User: How can an antibody grip a site where acidic side chains sit close to arginines, histidines and small nonpolar groups? The target is the ribonuclease P protein component from Actinomycetes.

Target: MLPRVHRMRDGEVFRQAIRRGGKGVQPDLVVHVGGPVEPADVTSVGFVVSKKVGPAHDRNLVKRRLRHLMRERIDAVPAGSRVVIRALPGSARRPAAQLAPQLDQALHTASSRVRR

Starting Fv: VH: EVQLQQSGPELVQPGASVKISCKTSGYTFLNLAIHWVKQSHGKSLEWIGGIKVQFNEISYKQSFKDKATLTVDKSSSTAYMELNSLTSEDSAVYYCATNRFRYWGQGTLVTVSA VL: DILLTQSPAILSVSPGERVSFSCRASQSVGQYLHWFQQRINGSPRLLIEYASQLASGIPSRFSGSGSGTDFTLTINSVESEDIADYYCQQIYSSPYTFGSGTKLEIK

Predicted starting complex, target first:
Amino acid sequence: MLPRVHRMRDGEVFRQAIRRGGKGVQPDLVVHVGGPVEPADVTSVGFVVSKKVGPAHDRNLVKRRLRHLMRERIDAVPAGSRVVIRALPGSARRPAAQLAPQLDQALHTASSRVRR
Amino acid sequence: EVQLQQSGPELVQPGASVKISCKTSGYTFLNLAIHWVKQSHGKSLEWIGGIKVQFNEISYKQSFKDKATLTVDKSSSTAYMELNSLTSEDSAVYYCATNRFRYWGQGTLVTVSA
Amino acid sequence: DILLTQSPAILSVSPGERVSFSCRASQSVGQYLHWFQQRINGSPRLLIEYASQLASGIPSRFSGSGSGTDFTLTINSVESEDIADYYCQQIYSSPYTFGSGTKLEIK
Repeated sequence: MLPRVHRMRDGEVFRQAIRRGGKGVQPDLVVHVGGPVEPADVTSVGFVVSKKVGPAHDRNLVKRRLRHLMRERIDAVPAGSRVVIRALPGSARRPAAQLAPQLDQALHTASSRVRR
Repeated sequence: EVQLQQSGPELVQPGASVKISCKTSGYTFLNLAIHWVKQSHGKSLEWIGGIKVQFNEISYKQSFKDKATLTVDKSSSTAYMELNSLTSEDSAVYYCATNRFRYWGQGTLVTVSA
Repeated sequence: DILLTQSPAILSVSPGERVSFSCRASQSVGQYLHWFQQRINGSPRLLIEYASQLASGIPSRFSGSGSGTDFTLTINSVESEDIADYYCQQIYSSPYTFGSGTKLEIK
């Protein structure tokens, strides 16, 4: 489970990551990575799981899977990054093991496009 | 399960250098930051520095900036720390740790002979 | 550098007793505080991450609380295997400093 301290709470930070961040696209998810924000070495992670993914229980399950995967990937982006993960409709049919390589590739791609 | 295997103990002369390895398994190396920690006998733990593998993004505690050099070999999933110009004050156990300090190596004893 | 002050230096208790360890930071670290156990000749073992989250595989007798500058690790019923040194660490900003430790002894 992704610790609460890494969960994104600020709507403006969320919007800046989407607008100005690097983007990585995969079949079942999209990742945005925004540049670091001083002073803490704290990466924050936000999730977008729209109704197109499915009913509420499917959306909650997908969000829980992505939070679990991100717990092990906080260091896969630059320190202090703002990470937004958007679940695409196909994600509801994917176990965590199938989402993991997509998340890894999307994080890598989005991070390589971030200005520091 | 993440595992960190460190190289064995070192007995070295003053003025020499030593390079300690930390081989990782059980996870994707590129997702990791590897941290190094010093523990002198009977003393607390002291963070030396860390390296984010994917970016070679390195930070050091200021007192170790000229003492330690952190590198990685992505092909072997191995992190390294080199300590230069050794003195008796460098005698300690050195640990690697990763995944925000959830996993630790077994430690490497470095003894700098008198 | 953020200084972490642990107190007391030594705790001596009987099996089954409740024990608490204190860690105070020289400035706020929010919830970015870890607790470790280190048995003799062992590596540090993460007990509590982010002030209050029990680490994987750690017995439920361990708990953590606090935020900002004042943090507490608690063992609600001490067992003989809990003989160890206990350290706090802040991971708010580098250098990621450790406290000086508290030794737990069993009478």

Advisor: It has to satisfy both kinds of charge while covering the nonpolar surface between them. All structures here are modelled, and each effect comes from a computed assessment of the interface, with nothing measured. H: and L: mark the antibody's heavy and light chains, target residues have no prefix, and numbering is sequential along each chain.

User: In CDR-H2, H:Gln54 rests on His108 and hydrogen-bonds to it and the Ala76 backbone. What does H:Gln54Leu do?

Advisor: Predicted affinity increases, making this the running best. Leucine gives up both bonds but stays against His108, which also gains contacts with H:Leu30 and H:Asn31. Nonpolar cover seems to suit this ring.

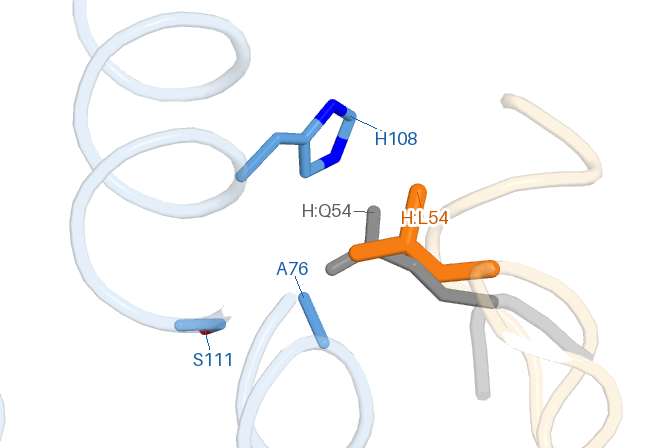
H:Gln54Leu near Ala76, His108 and Ser111, with the old side chain gray, the new one orange and target residues blue. The close-ups each come from a single predicted structure, whose polar contacts are dashed; some don't hold up in repeat predictions, and the text doesn't count them.

User: In CDR-L3, L:Tyr92 touches Ala40 and bonds backbone to backbone with Asp41, while L:Tyr96 hydrogen-bonds to Asp41. What about L:Tyr92Ala/L:Tyr96Ala?

Advisor: Computed binding goes down. The antibody sits differently, and neither alanine keeps a steady contact. One or both tyrosines probably steady it against this target loop.

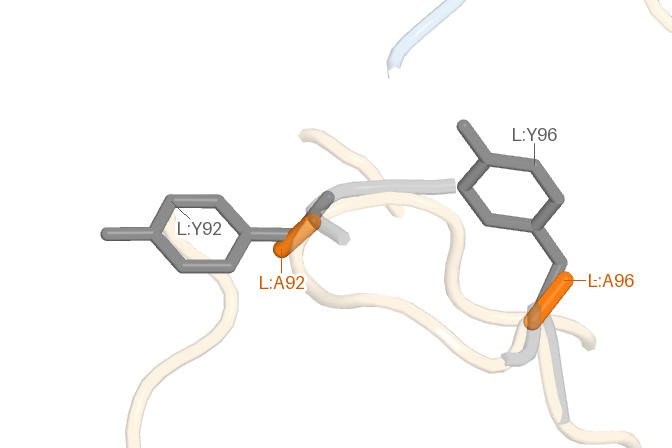
L:Tyr92Ala/L:Tyr96Ala, with no target residue near enough to draw.

User: And H:Tyr27Asp/H:Asn31Arg/L:Gln31Ala/L:Glu49Thr? In CDR-H1, H:Tyr27 bonds to Glu72, and H:Asn31 touches Ala76 and bonds to Asp104 and His108. L:Gln31 grazes Val5, and framework L:Glu49 grazes Arg71.

Advisor: Predicted affinity decreases sharply, and no reliable pose emerges. Aspartate may repel Glu72, or arginine may crowd the asparagine's niche, but the four effects cannot be separated.

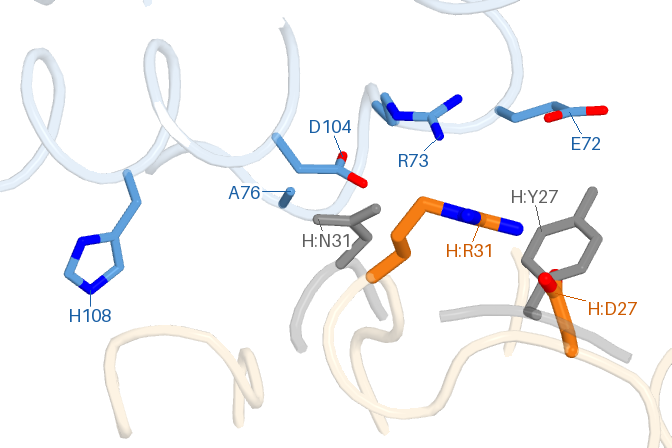
H:Asn31Arg and H:Tyr27Asp with Glu72, Asp104 and His108.

User: H:Phe55 in CDR-H2 lies against Ser111 and Ser112. How does H:Phe55Thr fare?

Advisor: Computed binding goes down a long way. Threonine makes no lasting contact, the antibody shifts, and H:Leu30 leaves His108. A short, branched side chain probably cannot reach this helix.

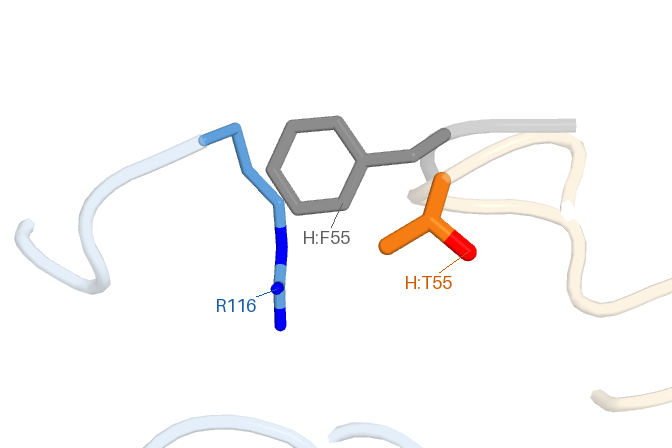
H:Phe55Thr with Arg116.

User: H:Arg102 in CDR-H3 sits near the like-charged Arg71, and L:Ser93 brushes Pro39 and Asp41. What follows from H:Arg102His/L:Ser93Gly?

Advisor: A large decrease in predicted affinity, with the placement left uncertain. Any relief from repulsion is evidently not enough. Glycine may loosen CDR-L3, though the contacts offer no clear explanation.

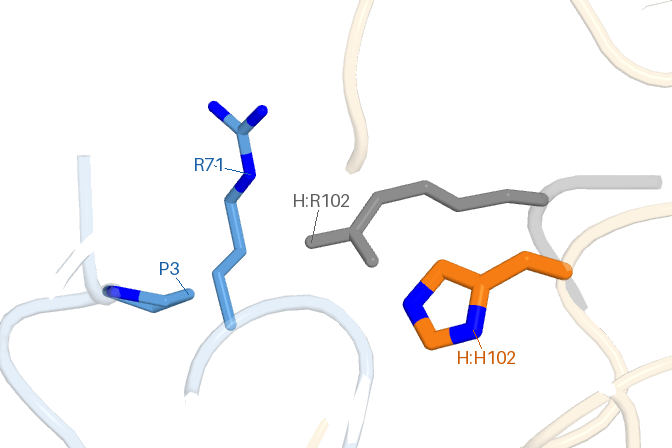
H:Arg102His with Pro3 and Arg71.

User: What about H:Thr28Trp/L:Tyr50Asn? H:Thr28 just reaches Asp104, while L:Tyr50 in CDR-L2 covers Pro3, Val5 and His6 and hydrogen-bonds to His6.

Advisor: Computed binding goes down steeply, leaving no trustworthy pose. Asparagine probably cannot cover that patch as the ring does, although the bulky tryptophan could also be responsible.

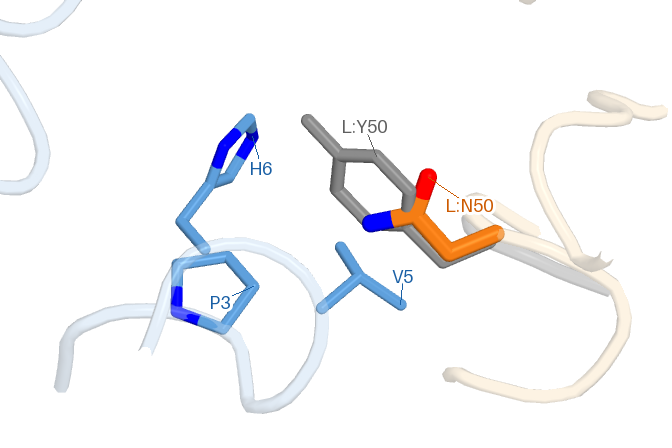
L:Tyr50Asn with Pro3, Val5 and His6.

User: H:Asn31 bonds to Asp104 and His108. H:Arg100 in CDR-H3 touches Ile74, bonds to the Arg71 backbone and forms a salt bridge with Asp75. What does H:Asn31Phe/H:Arg100Ala give?

Advisor: Predicted affinity decreases greatly, and the model cannot settle on an arrangement. Neither new side chain can hydrogen-bond, so both aspartates may lose a partner.

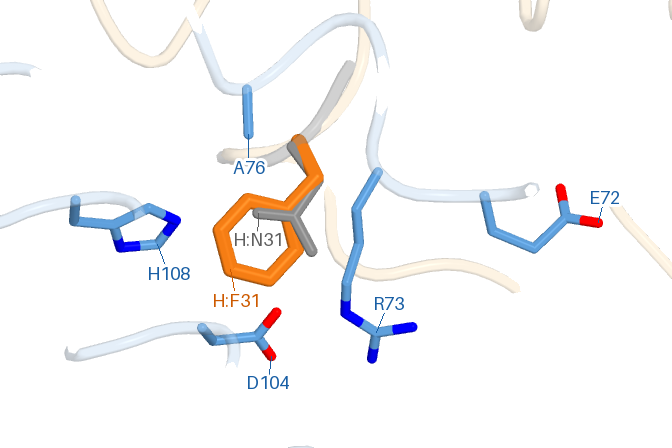
H:Asn31Phe with Ala76, Asp104 and His108.

User: And L:Tyr92Arg alone, at the position beside Ala40 and Asp41?

Advisor: Computed binding goes far down, with no dependable pose. The nearby acid does not make arginine a fit, which suggests the aromatic shape matters more than charge.

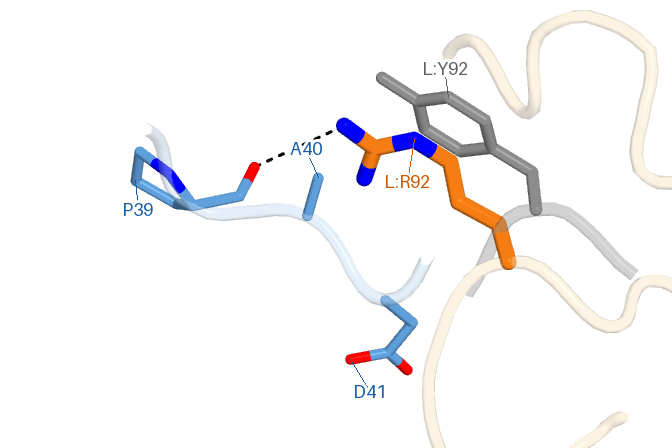
L:Tyr92Arg with Pro39, Ala40 and Asp41.

User: Consider H:Asn31Asp/H:Asn99Tyr/L:Tyr92Asp/L:Tyr96Phe. H:Asn31 bonds to Asp104 and His108, both tyrosines bond to Asp41, and H:Asn99 in CDR-H3 skims Arg71, Glu72 and Asp75.

Advisor: The decrease in predicted affinity is large, and the pose is unresolved. Plausibly the new aspartates repel Asp104 and Asp41, while phenylalanine lacks the hydroxyl for bonding to Asp41.

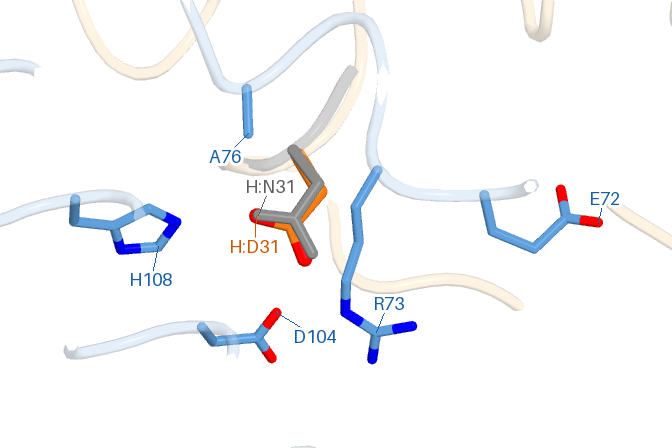
H:Asn31Asp with Ala76, Asp104 and His108.

User: What about H:Arg100Gln/L:Ser93Phe? The arginine pairs with Asp75, and the serine has only glancing contact with Pro39 and Asp41.

Advisor: Computed binding goes up, and both mutations join the running best. H:Gln100 hydrogen-bonds to Asp75, and H:Lys52 now lies against that acid too. L:Phe93 only brushes Ala40 and Asp41. A neutral donor may suffice so near the positive Arg71, but either mutation could account for the gain.

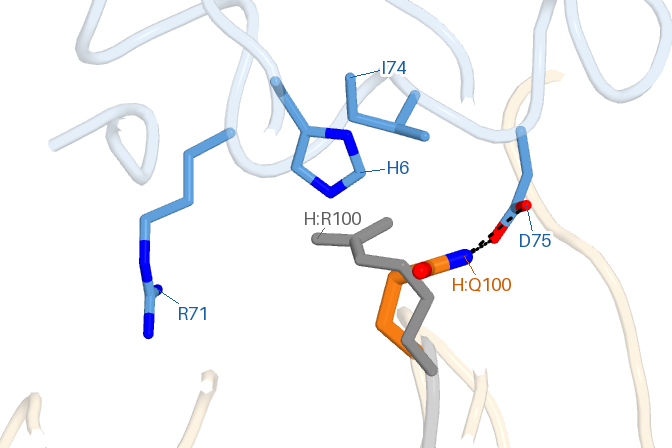
H:Arg100Gln with Arg71, Ile74 and Asp75.

User: L:Glu49 now forms a salt bridge with Arg71, and L:Phe93 skims the Asp41 loop. How does L:Glu49Phe/L:Phe93Ser do?

Advisor: Predicted affinity decreases markedly, without a credible pose. Earlier designs accommodate serine at L:93, so replacing Arg71's charge partner with a ring is the likelier cause.

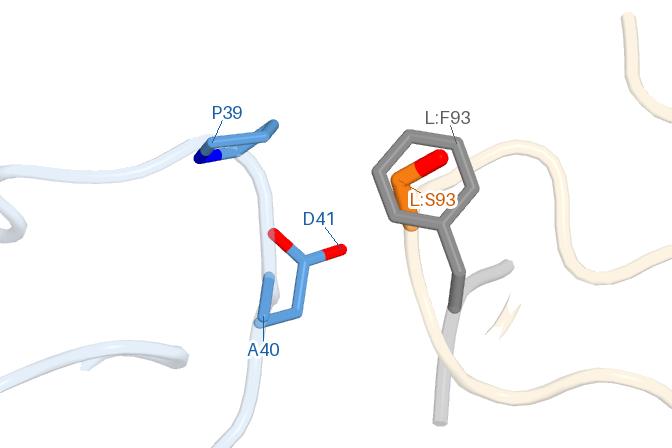
L:Phe93Ser with Pro39, Ala40 and Asp41.

User: And H:Asn99Gln/L:Glu49Phe, where the asparagine hydrogen-bonds to Glu72 and the glutamate pairs with Arg71?

Advisor: Down goes computed binding, by a wide margin, and the placement is again uncertain. Two designs now share L:Glu49Phe and this result, strengthening the case against it.

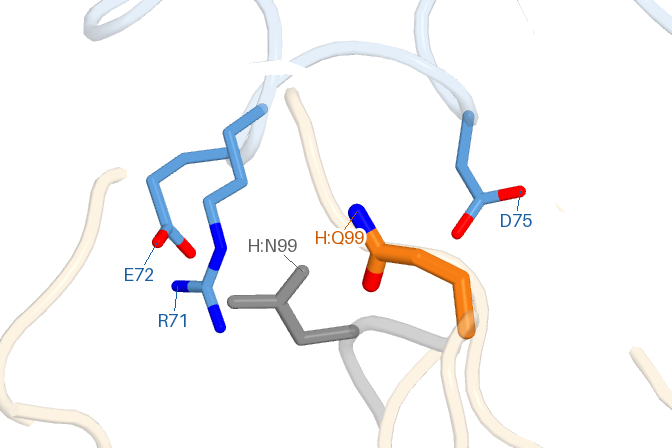
H:Asn99Gln with Arg71, Glu72 and Asp75.

User: What of H:Thr28His/H:Arg102Gln/L:Tyr32Phe/L:Phe93Asn? H:Thr28 grazes Asp104, and L:Phe93 grazes Ala40 and Asp41. H:Arg102 rests on Arg71 and bonds to its backbone. L:Tyr32 in CDR-L1 covers Val5 and Val42 and bonds to the Val5 backbone.

Advisor: Predicted affinity is about unchanged, so the running best stays. H:His28 touches Asp104, H:Gln102 bonds to Arg71, and L:Asn93 bonds to the Asp41 backbone. L:Phe32 loses the hydrogen bond but still covers both valines. The ring may be what counts, though gains and losses could cancel.

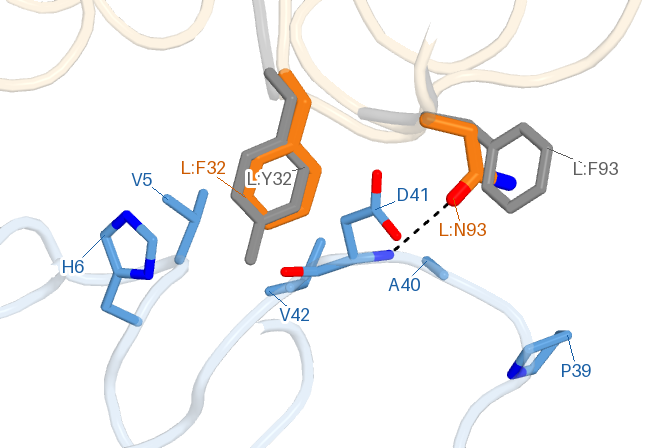
L:Tyr32Phe and L:Phe93Asn with Val5, Asp41 and Val42.

User: H:Asn99 bonds to Glu72, and L:Gly30 in CDR-L1 has no steady contact. What does H:Asn99Gln/L:Gly30Ser do?

Advisor: Computed binding holds about level, and the pair is not kept. H:Gln99 lies against Glu72 and bonds to its backbone, while L:Ser30 stays clear of the target. Glutamine thus seems tolerated, which further implicates L:Glu49Phe in the earlier loss.

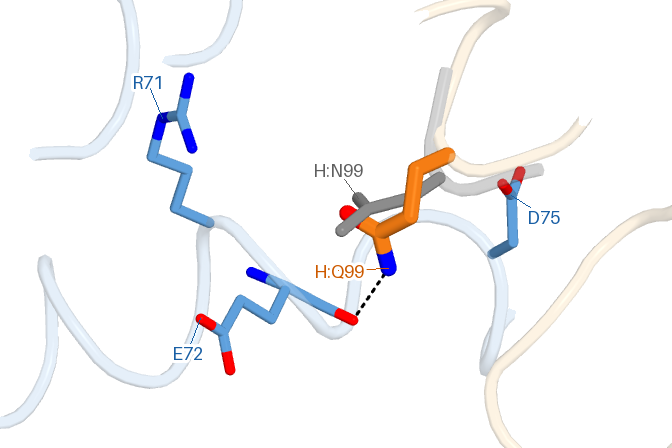
H:Asn99Gln beside Arg71, Glu72 and Asp75.

User: And H:Leu30Thr/H:Leu32Asn/H:Leu54Ile/L:Tyr92Leu? H:Leu30 and H:Leu54 press on His108, H:Leu32 brushes Asp75, and L:Tyr92 now only skims Pro39, Asp41 and Val42.

Advisor: Predicted affinity decreases heavily, and no convincing pose remains. Altering both leucines may spoil the fit around His108, but the other two mutations could contribute.

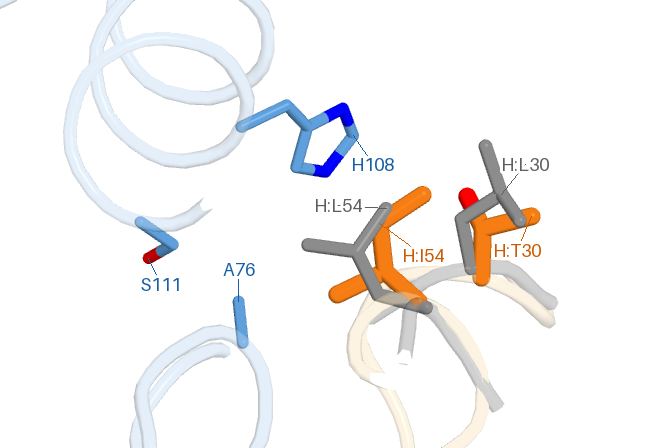
H:Leu54Ile and H:Leu30Thr with Ala76, His108 and Ser111.

User: What about H:Tyr27Asn/H:Phe55Met/H:Asn99Gln/L:Gly30Ser? H:Tyr27 and H:Asn99 contact Glu72, H:Phe55 now spans Ala76, Val77, Pro78 and Ser111, and L:Gly30 has no steady partner.

Advisor: Computed binding goes up, giving a new running best. H:Asn27 hardly reaches Glu72, H:Met55 settles on Ser112, H:Gln99 bonds to the Glu72 backbone, and L:Ser30 remains free. The last two made little difference as a pair, so the gain probably involves H:Tyr27Asn, H:Phe55Met or both. Methionine may supply the reach that threonine lacks.

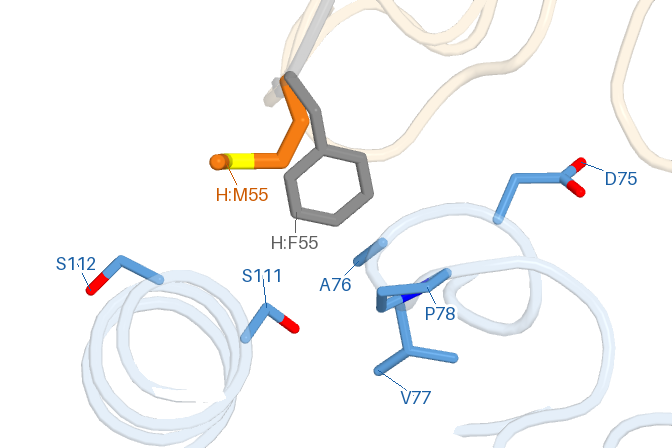
H:Phe55Met with Ala76, Pro78, Ser111 and Ser112.

User: Which design is best overall, and what does this target want?

Advisor: That one, which carries H:Tyr27Asn/H:Gln54Leu/H:Phe55Met/H:Asn99Gln/H:Arg100Gln/L:Gly30Ser/L:Ser93Phe. Its predicted affinity is far above that of the start, though the modelled interface is only moderately confident.

Its sequence: VH: EVQLQQSGPELVQPGASVKISCKTSGNTFLNLAIHWVKQSHGKSLEWIGGIKVLMNEISYKQSFKDKATLTVDKSSSTAYMELNSLTSEDSAVYYCATQQFRYWGQGTLVTVSA VL: DILLTQSPAILSVSPGERVSFSCRASQSVSQYLHWFQQRINGSPRLLIEYASQLASGIPSRFSGSGSGTDFTLTINSVESEDIADYYCQQIYFSPYTFGSGTKLEIK

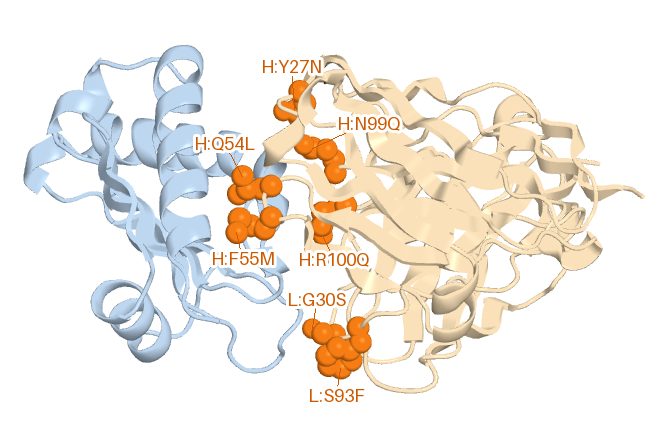
The whole complex, with the target pale blue, the antibody pale orange and the side chains changed from the start as orange spheres.

The predictions favor leucines at H:30 and H:54 against His108, and a large nonpolar side chain at H:55 near Ser111 and Ser112. They favor neutral amides at H:31 for Asp104 and His108, H:99 for Glu72 and H:100 for Asp75, with H:Lys52 pairing with Asp75 and L:Glu49 with Arg71. Aromatic rings suit L:32 and L:50 over the Val5 patch, and L:92 along the loop from Pro39 to Val42. Of these preferences, only those at H:54, H:55 and L:92 have support from single mutations.

The predictions disfavor threonine at H:55 and arginine at L:92. More tentatively, they argue against acids facing target acids, replacing H:Asn31, shrinking the light-chain tyrosines and removing Arg71's charge partner.